# Fitting a nanobody to a hydrogenase chaperone

An arginine on a short helix brings a positive charge to this binding site, which also takes in loops bearing alanine, leucine, proline and phenylalanine. The target is a HypC/HybG/HupF family hydrogenase formation chaperone from Hyphomicrobiales, and the binder is a nanobody.

Target sequence: MCLATHGRVREIVDAARRLVRVDVEGRPQTVSLALLAPPEDGLETWIGRLVLVHVGFAVRRTDEDELRALEGILPMP

Starting nanobody: QVQLQESGGGLVAAGGSLRLSCAASGNIGIIPTMGWYRQAPGKERELVASITIGGYTNYADSVKGRFTISRDNAKNTVYLAMASLKPEDTAVYYCAADAMYVDPDDLDNVEFDLYWGQGTQVTVSS

Computed backbone of the complex, before any changes:
């Protein structure tokens, strides 16, 4: 499996279902946060954060430094 | 197809406790949210509690502090621990699974199908 794509959370689409819109390489995707532990500060604090995305799900939070490091060591298809 | 099998309902005195269970089966991939709804005679079906794979929970105001939802992700099983039961809690309780589908040709568009169990009766006597 190629490493998951990444993107920045832009808006809340459906708070009850934990759905957000994420910009991935300039294209929007609707992404569920349902796999992640609940944020302490509420869902709105995720706007602007970077996430790793796999097939409609955010699989974890990330940042610019980690993404740079991952590009150097992980296989790509 | 998702199939949901509920258990644990019955008759209990007011102030008592019950624990409902619901196991999901079938070839479904990931179910982001599972939960419990209930329907009393003459009323609409209402959400009681829901829980995500990651542990985010929602509760109806009428059950907060008395009911606890939990989930075993490895078994695709959801539980509802009900304590301090009141006659007003009398209803048919339905397990629900909110399955998510992503359109590979339109990643900004997702669809959900809500699956239901057959229901289990909970009756709380005065």
């Amino acid at each position: 499996m190629c490493l998951a794509t990444h993107g920045r959370v832009r808006e809340i689409v459906d708070a009850a279902r934990r759905l957000v819109r994420v910009d991935v390489e300039g294209r929007p995707q609707t992404v569920s946060l349902a796999l992640l532990a609940p944020p302490e500060d509420g869902l709105e604090t995720w706007i602007g954060r970077l996430v790793l995305v796999h097939v409609g799900f955010a699989v974890r939070r990330t940042d610019e430094d980690e993404l740079r490091a991952l590009e150097g060591i992980l296989p790509m298809p | 197809q998702v199939q949901l099998q509920e258990s644990g309902g019955g008759l209990v005195a007011a102030g008592g406790s019950l624990r409902l269970s619901c196991a999901a089966s079938g070839n479904i991939g990931i179910i982001p949210t599972m939960g419990w709804y209930r329907q009393a005679p003459g009323k609409e079906r209402e959400l009681v509690a829901s829980i995500t794979i990651g542990g985010y929970t929602n509760y109806a105001d009428s059950v907060k502090g008395r009911f606890t939802i939990s989930r075993d992700n490895a078994k695709n099983t959801v539980y509802l621990a009900m304590a301090s039961l009141k006659p007003e809690d009398t209803a048919v309780y339905y397990c629900a699974a909110d399955a998510m589908y992503v359109d590979p040709d339109d990643l900004d568009n997702v669809e959900f199908d809500l699956y239901w169990g057959q229901g289990t009766q909970v009756t709380v006597s005065s």

Numbering runs sequentially along each chain, without an antibody scheme. All structures and outcomes here are model predictions, and none has been checked in the lab.

At the start, the nanobody's CDR1 loop rests on target Phe57, CDR2 follows the target loop from Ala34 to Pro38, and CDR3 reaches that arginine, Arg17. Each round makes its swaps in the current lead, the best design so far.

## CDR1 and CDR2

Round 1 tries Thr33Val in CDR1, where the threonine has no steady partner on the target. The result is a large predicted loss, and the nanobody can no longer be placed with confidence. Valine simply trades a hydroxyl for a methyl group, and the contacts do not explain the setback.

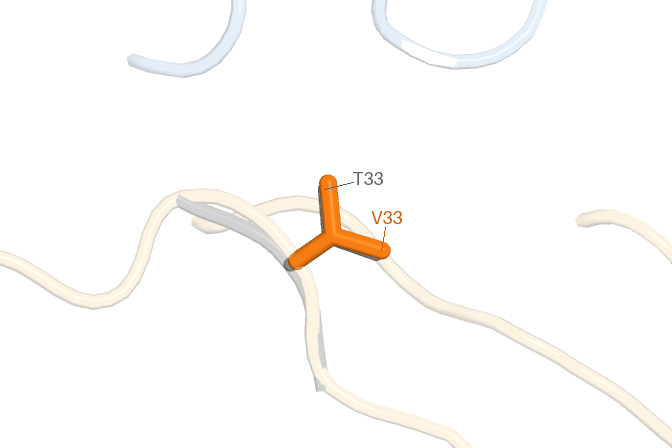
Thr33Val overlaid on the earlier pose, with the old side chain gray and the new one orange; target residues, blue in close-ups, are too distant to appear here. Only one of the repeated predictions is pictured each time, with dashes for its possible hydrogen bonds; some don't hold up in repeat predictions, and the text doesn't count them.

In round 2, Tyr56His changes a CDR2 residue lying against target Arg18 and Pro38. The modelled interface deteriorates sharply, leaving no reliable pose. Histidine's smaller, more polar ring may be a poor cover for the nonpolar surface around the proline.

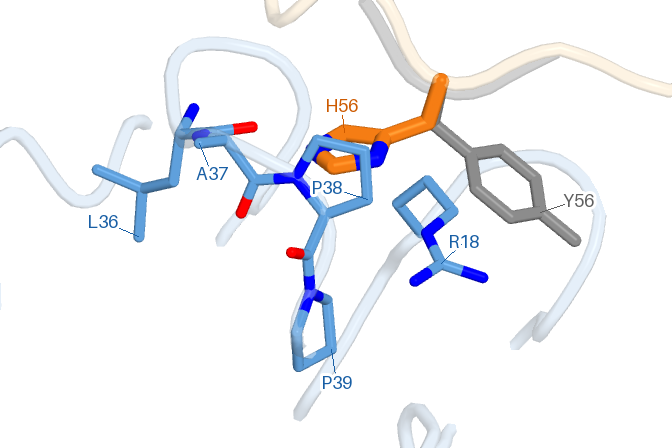
Tyr56His on the earlier pose, with target Arg18 and Leu36 through Pro39.

## CDR2 and the CDR3 residues facing target Arg17

Round 3 pairs Gly55Gln in CDR2 with Phe112Leu in CDR3. The glycine only grazes target Pro38, while the phenylalanine rests on target Arg17 and Leu19. Together the swaps bring a predicted loss.

Binder Gln55 finds no steady partner, and Leu112 retains only target Leu19, perhaps because it lacks the ring's reach. The pose shifts, bringing binder Thr33 and Leu47 onto target Arg17 and Ala16, respectively. Binder Ile53 leaves target Leu35, and binder Leu107 leaves target Gln29 and Thr30.

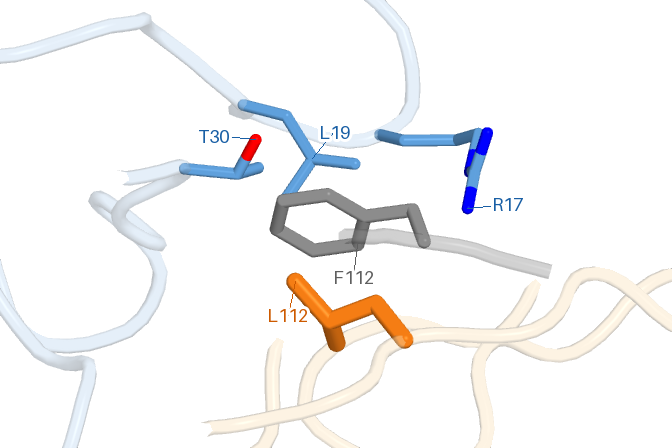
Phe112Leu with target Arg17, Leu19 and Thr30, the old binder overlaid on the new pose.

Gly54Pro and Tyr56His come together in round 4. Binder Gly54 makes a backbone-to-backbone hydrogen bond with target Ala34, and the tyrosine leans on target Arg18 and Pro38. The predicted loss is large, and no dependable pose emerges. Proline restricts the backbone and lacks an amide hydrogen, but the histidine was already damaging alone, so proline's share is unknown.

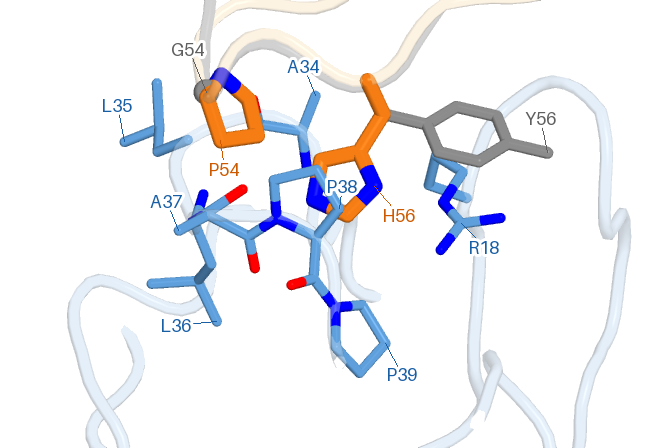
Gly54Pro and Tyr56His on the earlier pose, with target Arg18 and Ala34 through Pro39.

Round 5 tests Asp98Asn in CDR3, where the aspartate forms a salt bridge with target Arg17. The modelled interface deteriorates severely, and the nanobody's position becomes uncertain. Asparagine is nearly the same size but neutral, which suggests that the negative charge is what matters here.

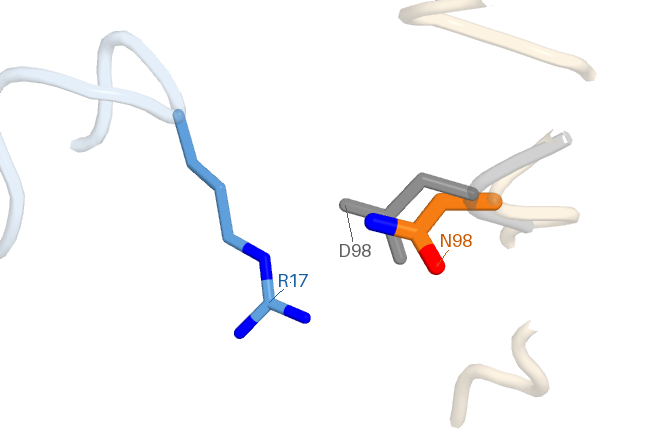
Asp98Asn on the earlier pose, beside target Arg17.

Round 6 brings Tyr56Arg, replacing the ring that meets target Arg18 and Pro38. A large predicted loss follows, with no convincing placement. A flexible, charged chain probably substitutes poorly for a flat ring, and the target's nearby arginines may also repel it.

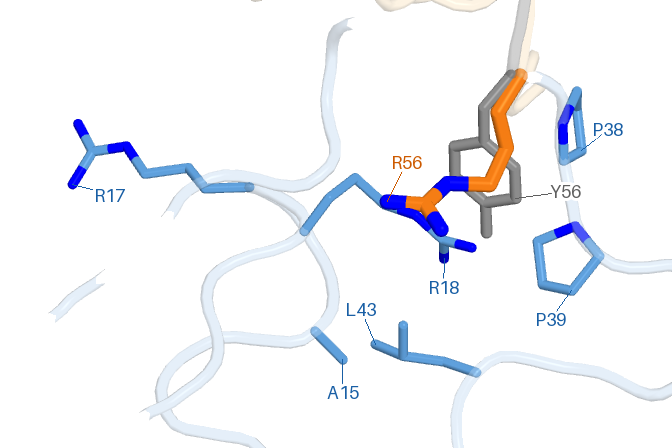
Tyr56Arg on the earlier pose, with target residues including Arg17, Arg18 and Pro38.

In round 7, Gly55Ile adds a branched side chain where the binder just brushes target Pro38. The modelled interface deteriorates greatly and offers no trustworthy pose. So faint a contact explains little, but glycine may allow a CDR2 turn that other residues strain.

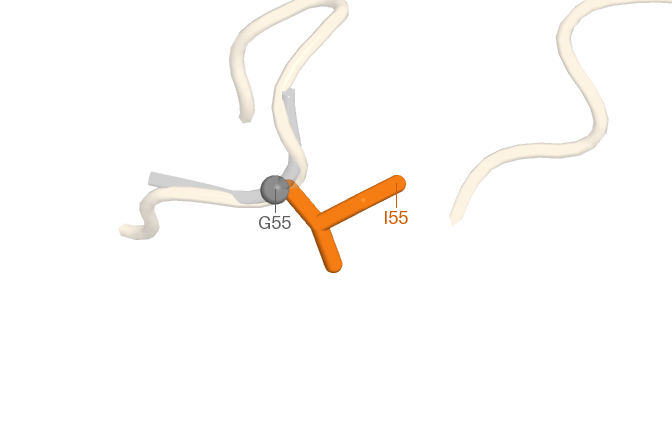
Gly55Ile on the earlier pose, with no target residue near enough to draw.

Round 8 combines Gly54Leu and Asp98Ala, at the backbone hydrogen bond to target Ala34 and the salt bridge to target Arg17. This is a heavy predicted loss, with the pose unresolved. Given round 5, removing the charge could be explanation enough, and the leucine cannot be judged separately.

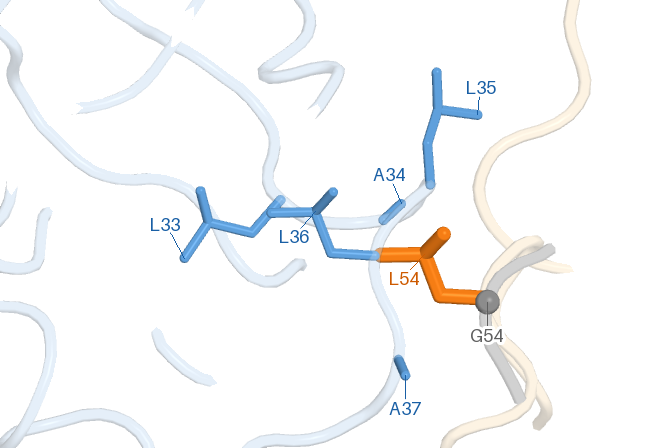
Gly54Leu on the earlier pose, with target Leu33 through Ala37.

Round 9 applies Gly54Pro and Tyr56Arg, where the glycine bonds to target Ala34 and the tyrosine covers target Arg18 and Pro38. The modelled interface deteriorates steeply, and no clear arrangement remains. The arginine swap did similar harm alone, so this says little about proline.

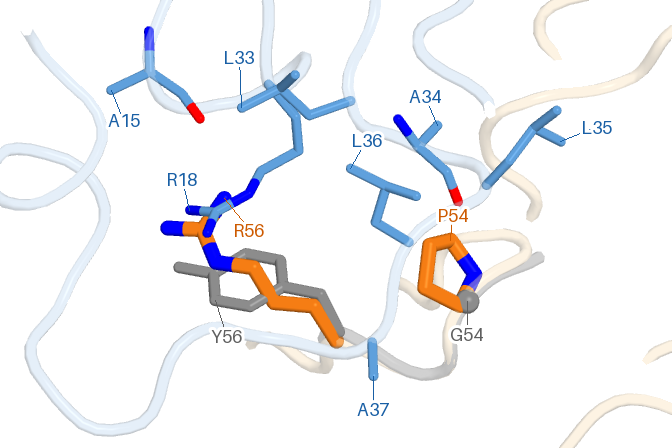
Gly54Pro and Tyr56Arg on the earlier pose, with target Ala15, Arg18 and Leu33 through Ala37.

In round 10, Tyr56Glu puts an acid in place of the ring beside target Arg18 and Pro38. The outcome is a large predicted loss, without a reliable pose. Glutamate could in principle pair with the arginine, yet both charges have now fared badly here, pointing to a need for broad nonpolar contact.

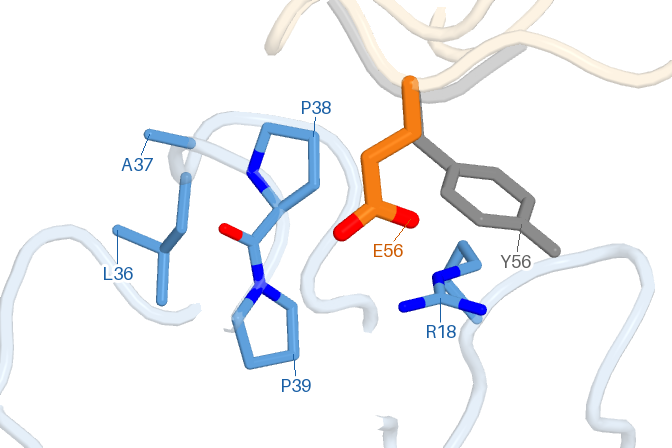
Tyr56Glu on the earlier pose, with target Arg18 and Leu36 through Pro39.

Round 11 makes Gly55Ala and Phe112Val, changing the glycine that skims target Pro38 and the ring that spans target Arg17 and Leu19. The modelled interface deteriorates. Binder Ala55 has no lasting contact, Val112 reaches only target Leu19, and the pose shifts with the same gains and losses as in round 3. The cause could be a stiffer turn, the missing ring or both.

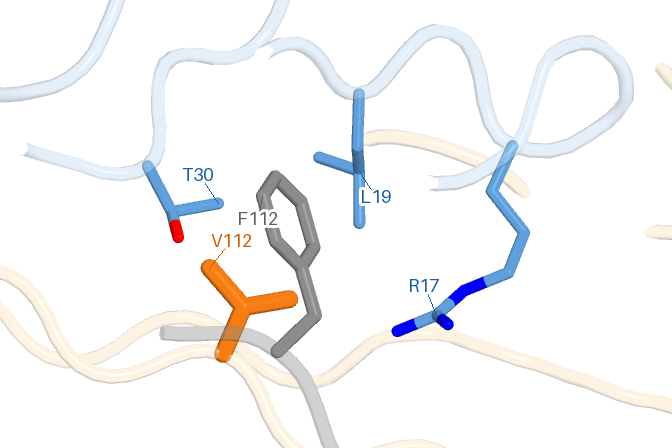
Phe112Val with target Arg17, Leu19 and Thr30, the old binder overlaid on the new pose.

## Around target Arg18 and Leu35

The starting nanobody is still the current lead as round 12 tries Asn58Tyr, at a CDR2 position with no steady target contact. The modelled interface improves, and this variant becomes the current lead.

The new tyrosine only brushes target Arg18, but the pose shifts. Binder Thr52 now meets target Arg18, binder Tyr56 reaches target Leu35, and binder Asp98 nestles against target Arg17. Meanwhile, binder Ile53 gives up target Leu35, and binder Leu107 releases target Gln29 and Thr30. The benefit seems to come more from this reseating than from the tyrosine's own contact.

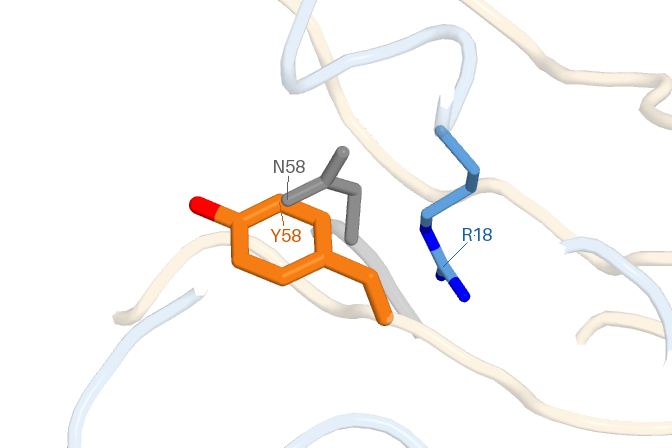
Asn58Tyr beside target Arg18.

Round 13 introduces Ile53Tyr in CDR2, where the isoleucine now sits against target Phe57. The predicted loss is large, and the variant cannot be confidently positioned. Two aromatic rings can pair well, but this spot may lack room for a longer, rigid side chain with a polar tip.

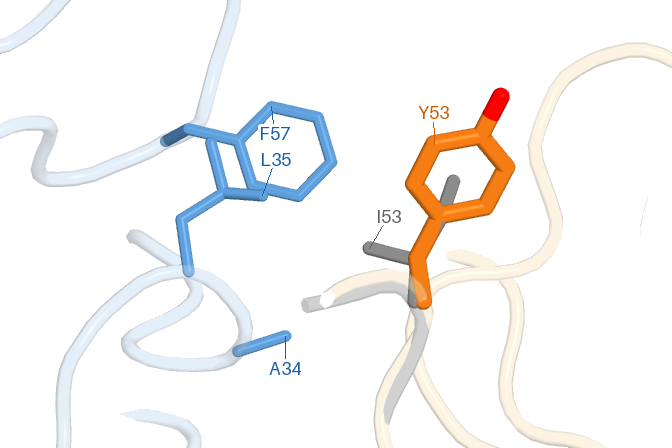
Ile53Tyr on the earlier pose, with target Ala34, Leu35 and Phe57.

Round 14 joins Thr33Val with Gly54Ala. In the current lead, the threonine lightly touches target Ala16, Arg17, Arg18 and Ala34, and the glycine grazes target Ala34 and Leu35. The pair delivers a predicted gain, and both swaps are carried forward with Asn58Tyr.

Binder Val33 settles against target Arg18 and binder Ala54 against target Leu35, although binder Thr52 and Ile53 lose their respective contacts with target Arg18 and Phe57. Small nonpolar groups plausibly firm up loose contacts. Thr33Val alone was harmful in round 1, so its effect may depend on the shifted pose, or the alanine may outweigh it. Neither swap can take sole credit.

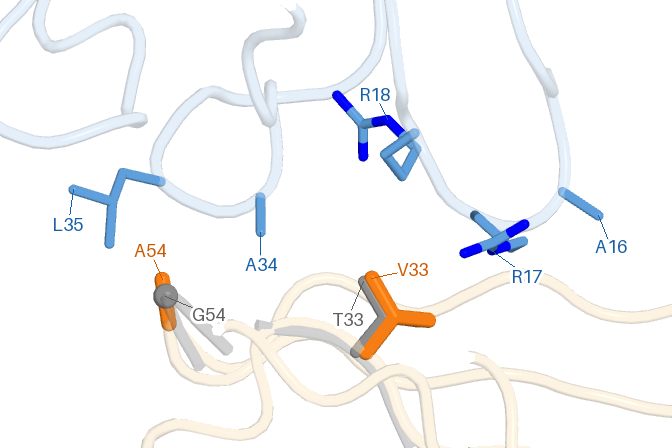
Thr33Val and Gly54Ala with target Ala16, Arg17, Arg18, Ala34 and Leu35.

## The target's Pro38 loop and the rim of Arg17

Round 15 tests Tyr56Phe with Asp113Asn. The tyrosine now lies along target Leu35, Leu36, Ala37 and Pro38, while the CDR3 aspartate scarcely reaches target Arg17. The modelled interface is essentially unchanged, and the current lead stays. Both new residues preserve those contacts, and binder Thr52 regains target Arg18. In this setting, the ring appears to do its job without the hydroxyl.

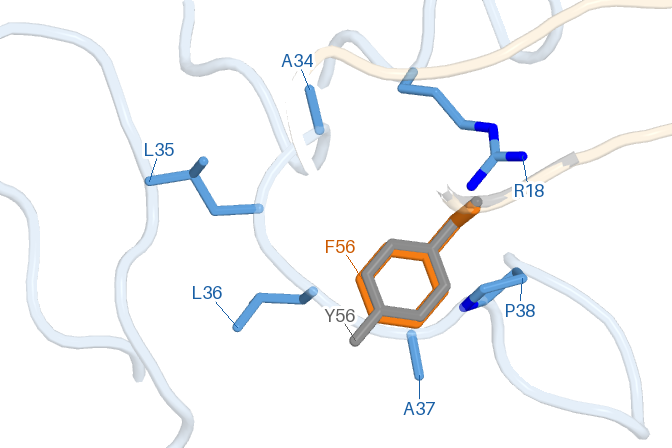
Tyr56Phe with target Arg18 and Ala34 through Pro38.

In round 16, Tyr56Val replaces the ring along target Leu35 to Pro38, and Leu114Tyr replaces a CDR3 leucine resting on target Arg17. The combination is a predicted loss. Binder Tyr114 keeps the arginine contact and binder Thr52 picks up target Arg18, but Val56 holds only target Pro38. Reduced coverage of the loop is the likely cause, though the two swaps are not separated.

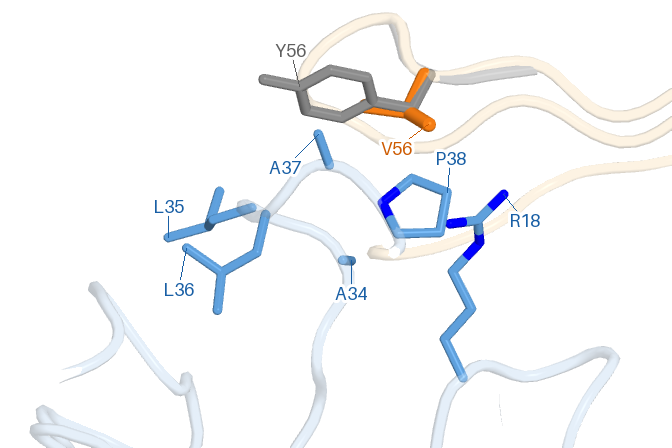
Tyr56Val with target Arg18 and Ala34 through Pro38.

Round 17 pairs Ile28Thr, at a CDR1 position without a steady partner, with Leu114Asp, where the leucine leans on target Arg17. The prediction comes out about level, so neither swap is kept. Binder Thr28 remains unengaged, while Asp114 stays against the arginine and adds a salt bridge. With binder Asp98 already serving that charge, another acid may barely repay the cost of shedding water.

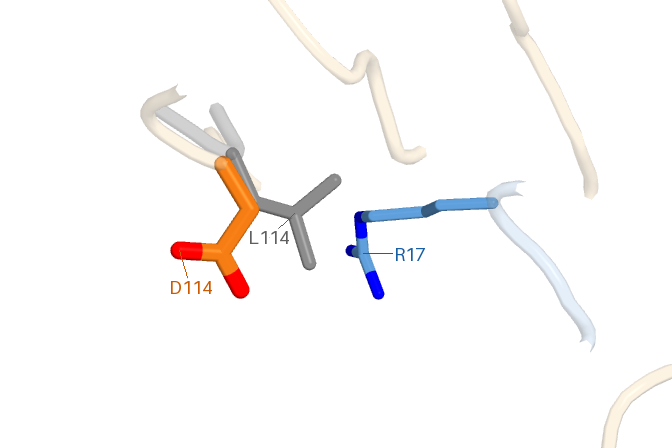
Leu114Asp beside target Arg17.

## The whole interface

The best design comes from round 14 and carries Thr33Val, Gly54Ala and Asn58Tyr. It is a large predicted gain over the start, though confidence in its modelled interface is moderate.

Final nanobody: QVQLQESGGGLVAAGGSLRLSCAASGNIGIIPVMGWYRQAPGKERELVASITIAGYTYYADSVKGRFTISRDNAKNTVYLAMASLKPEDTAVYYCAADAMYVDPDDLDNVEFDLYWGQGTQVTVSS

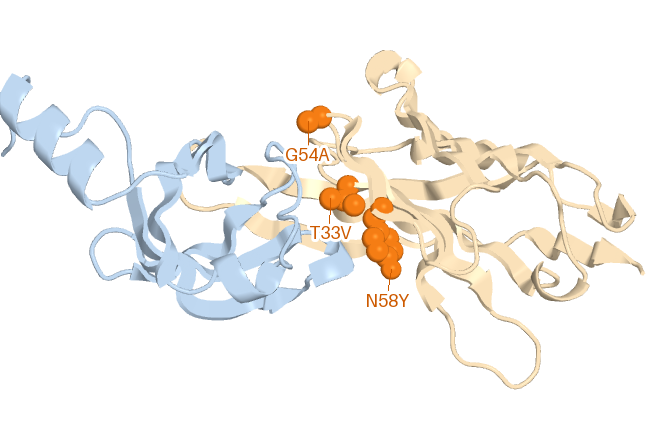
The final complex, with the target pale blue, the binder pale orange and the side chains from Thr33Val, Gly54Ala and Asn58Tyr as orange spheres.

The predictions favor a binder with a negative charge at position 98, facing target Arg17, and a tyrosine or phenylalanine at 56, covering target Leu35 through Pro38. Nonpolar contacts surround these anchors: binder Ile30, Pro32 and Met100 gather around target Phe57, and binder Phe112 lies on target Leu19, Thr30 and Ser32. Tyrosine at binder position 58 is favored too, and with it in place, so is the combination of valine at 33 and alanine at 54, against target Arg18 and Leu35.

On the binder, the predictions argue against neutralizing Asp98, putting histidine or a charged residue at 56, or enlarging Ile53 to tyrosine. They also support keeping Gly55 and, less certainly because it never changes alone, the ring of Phe112.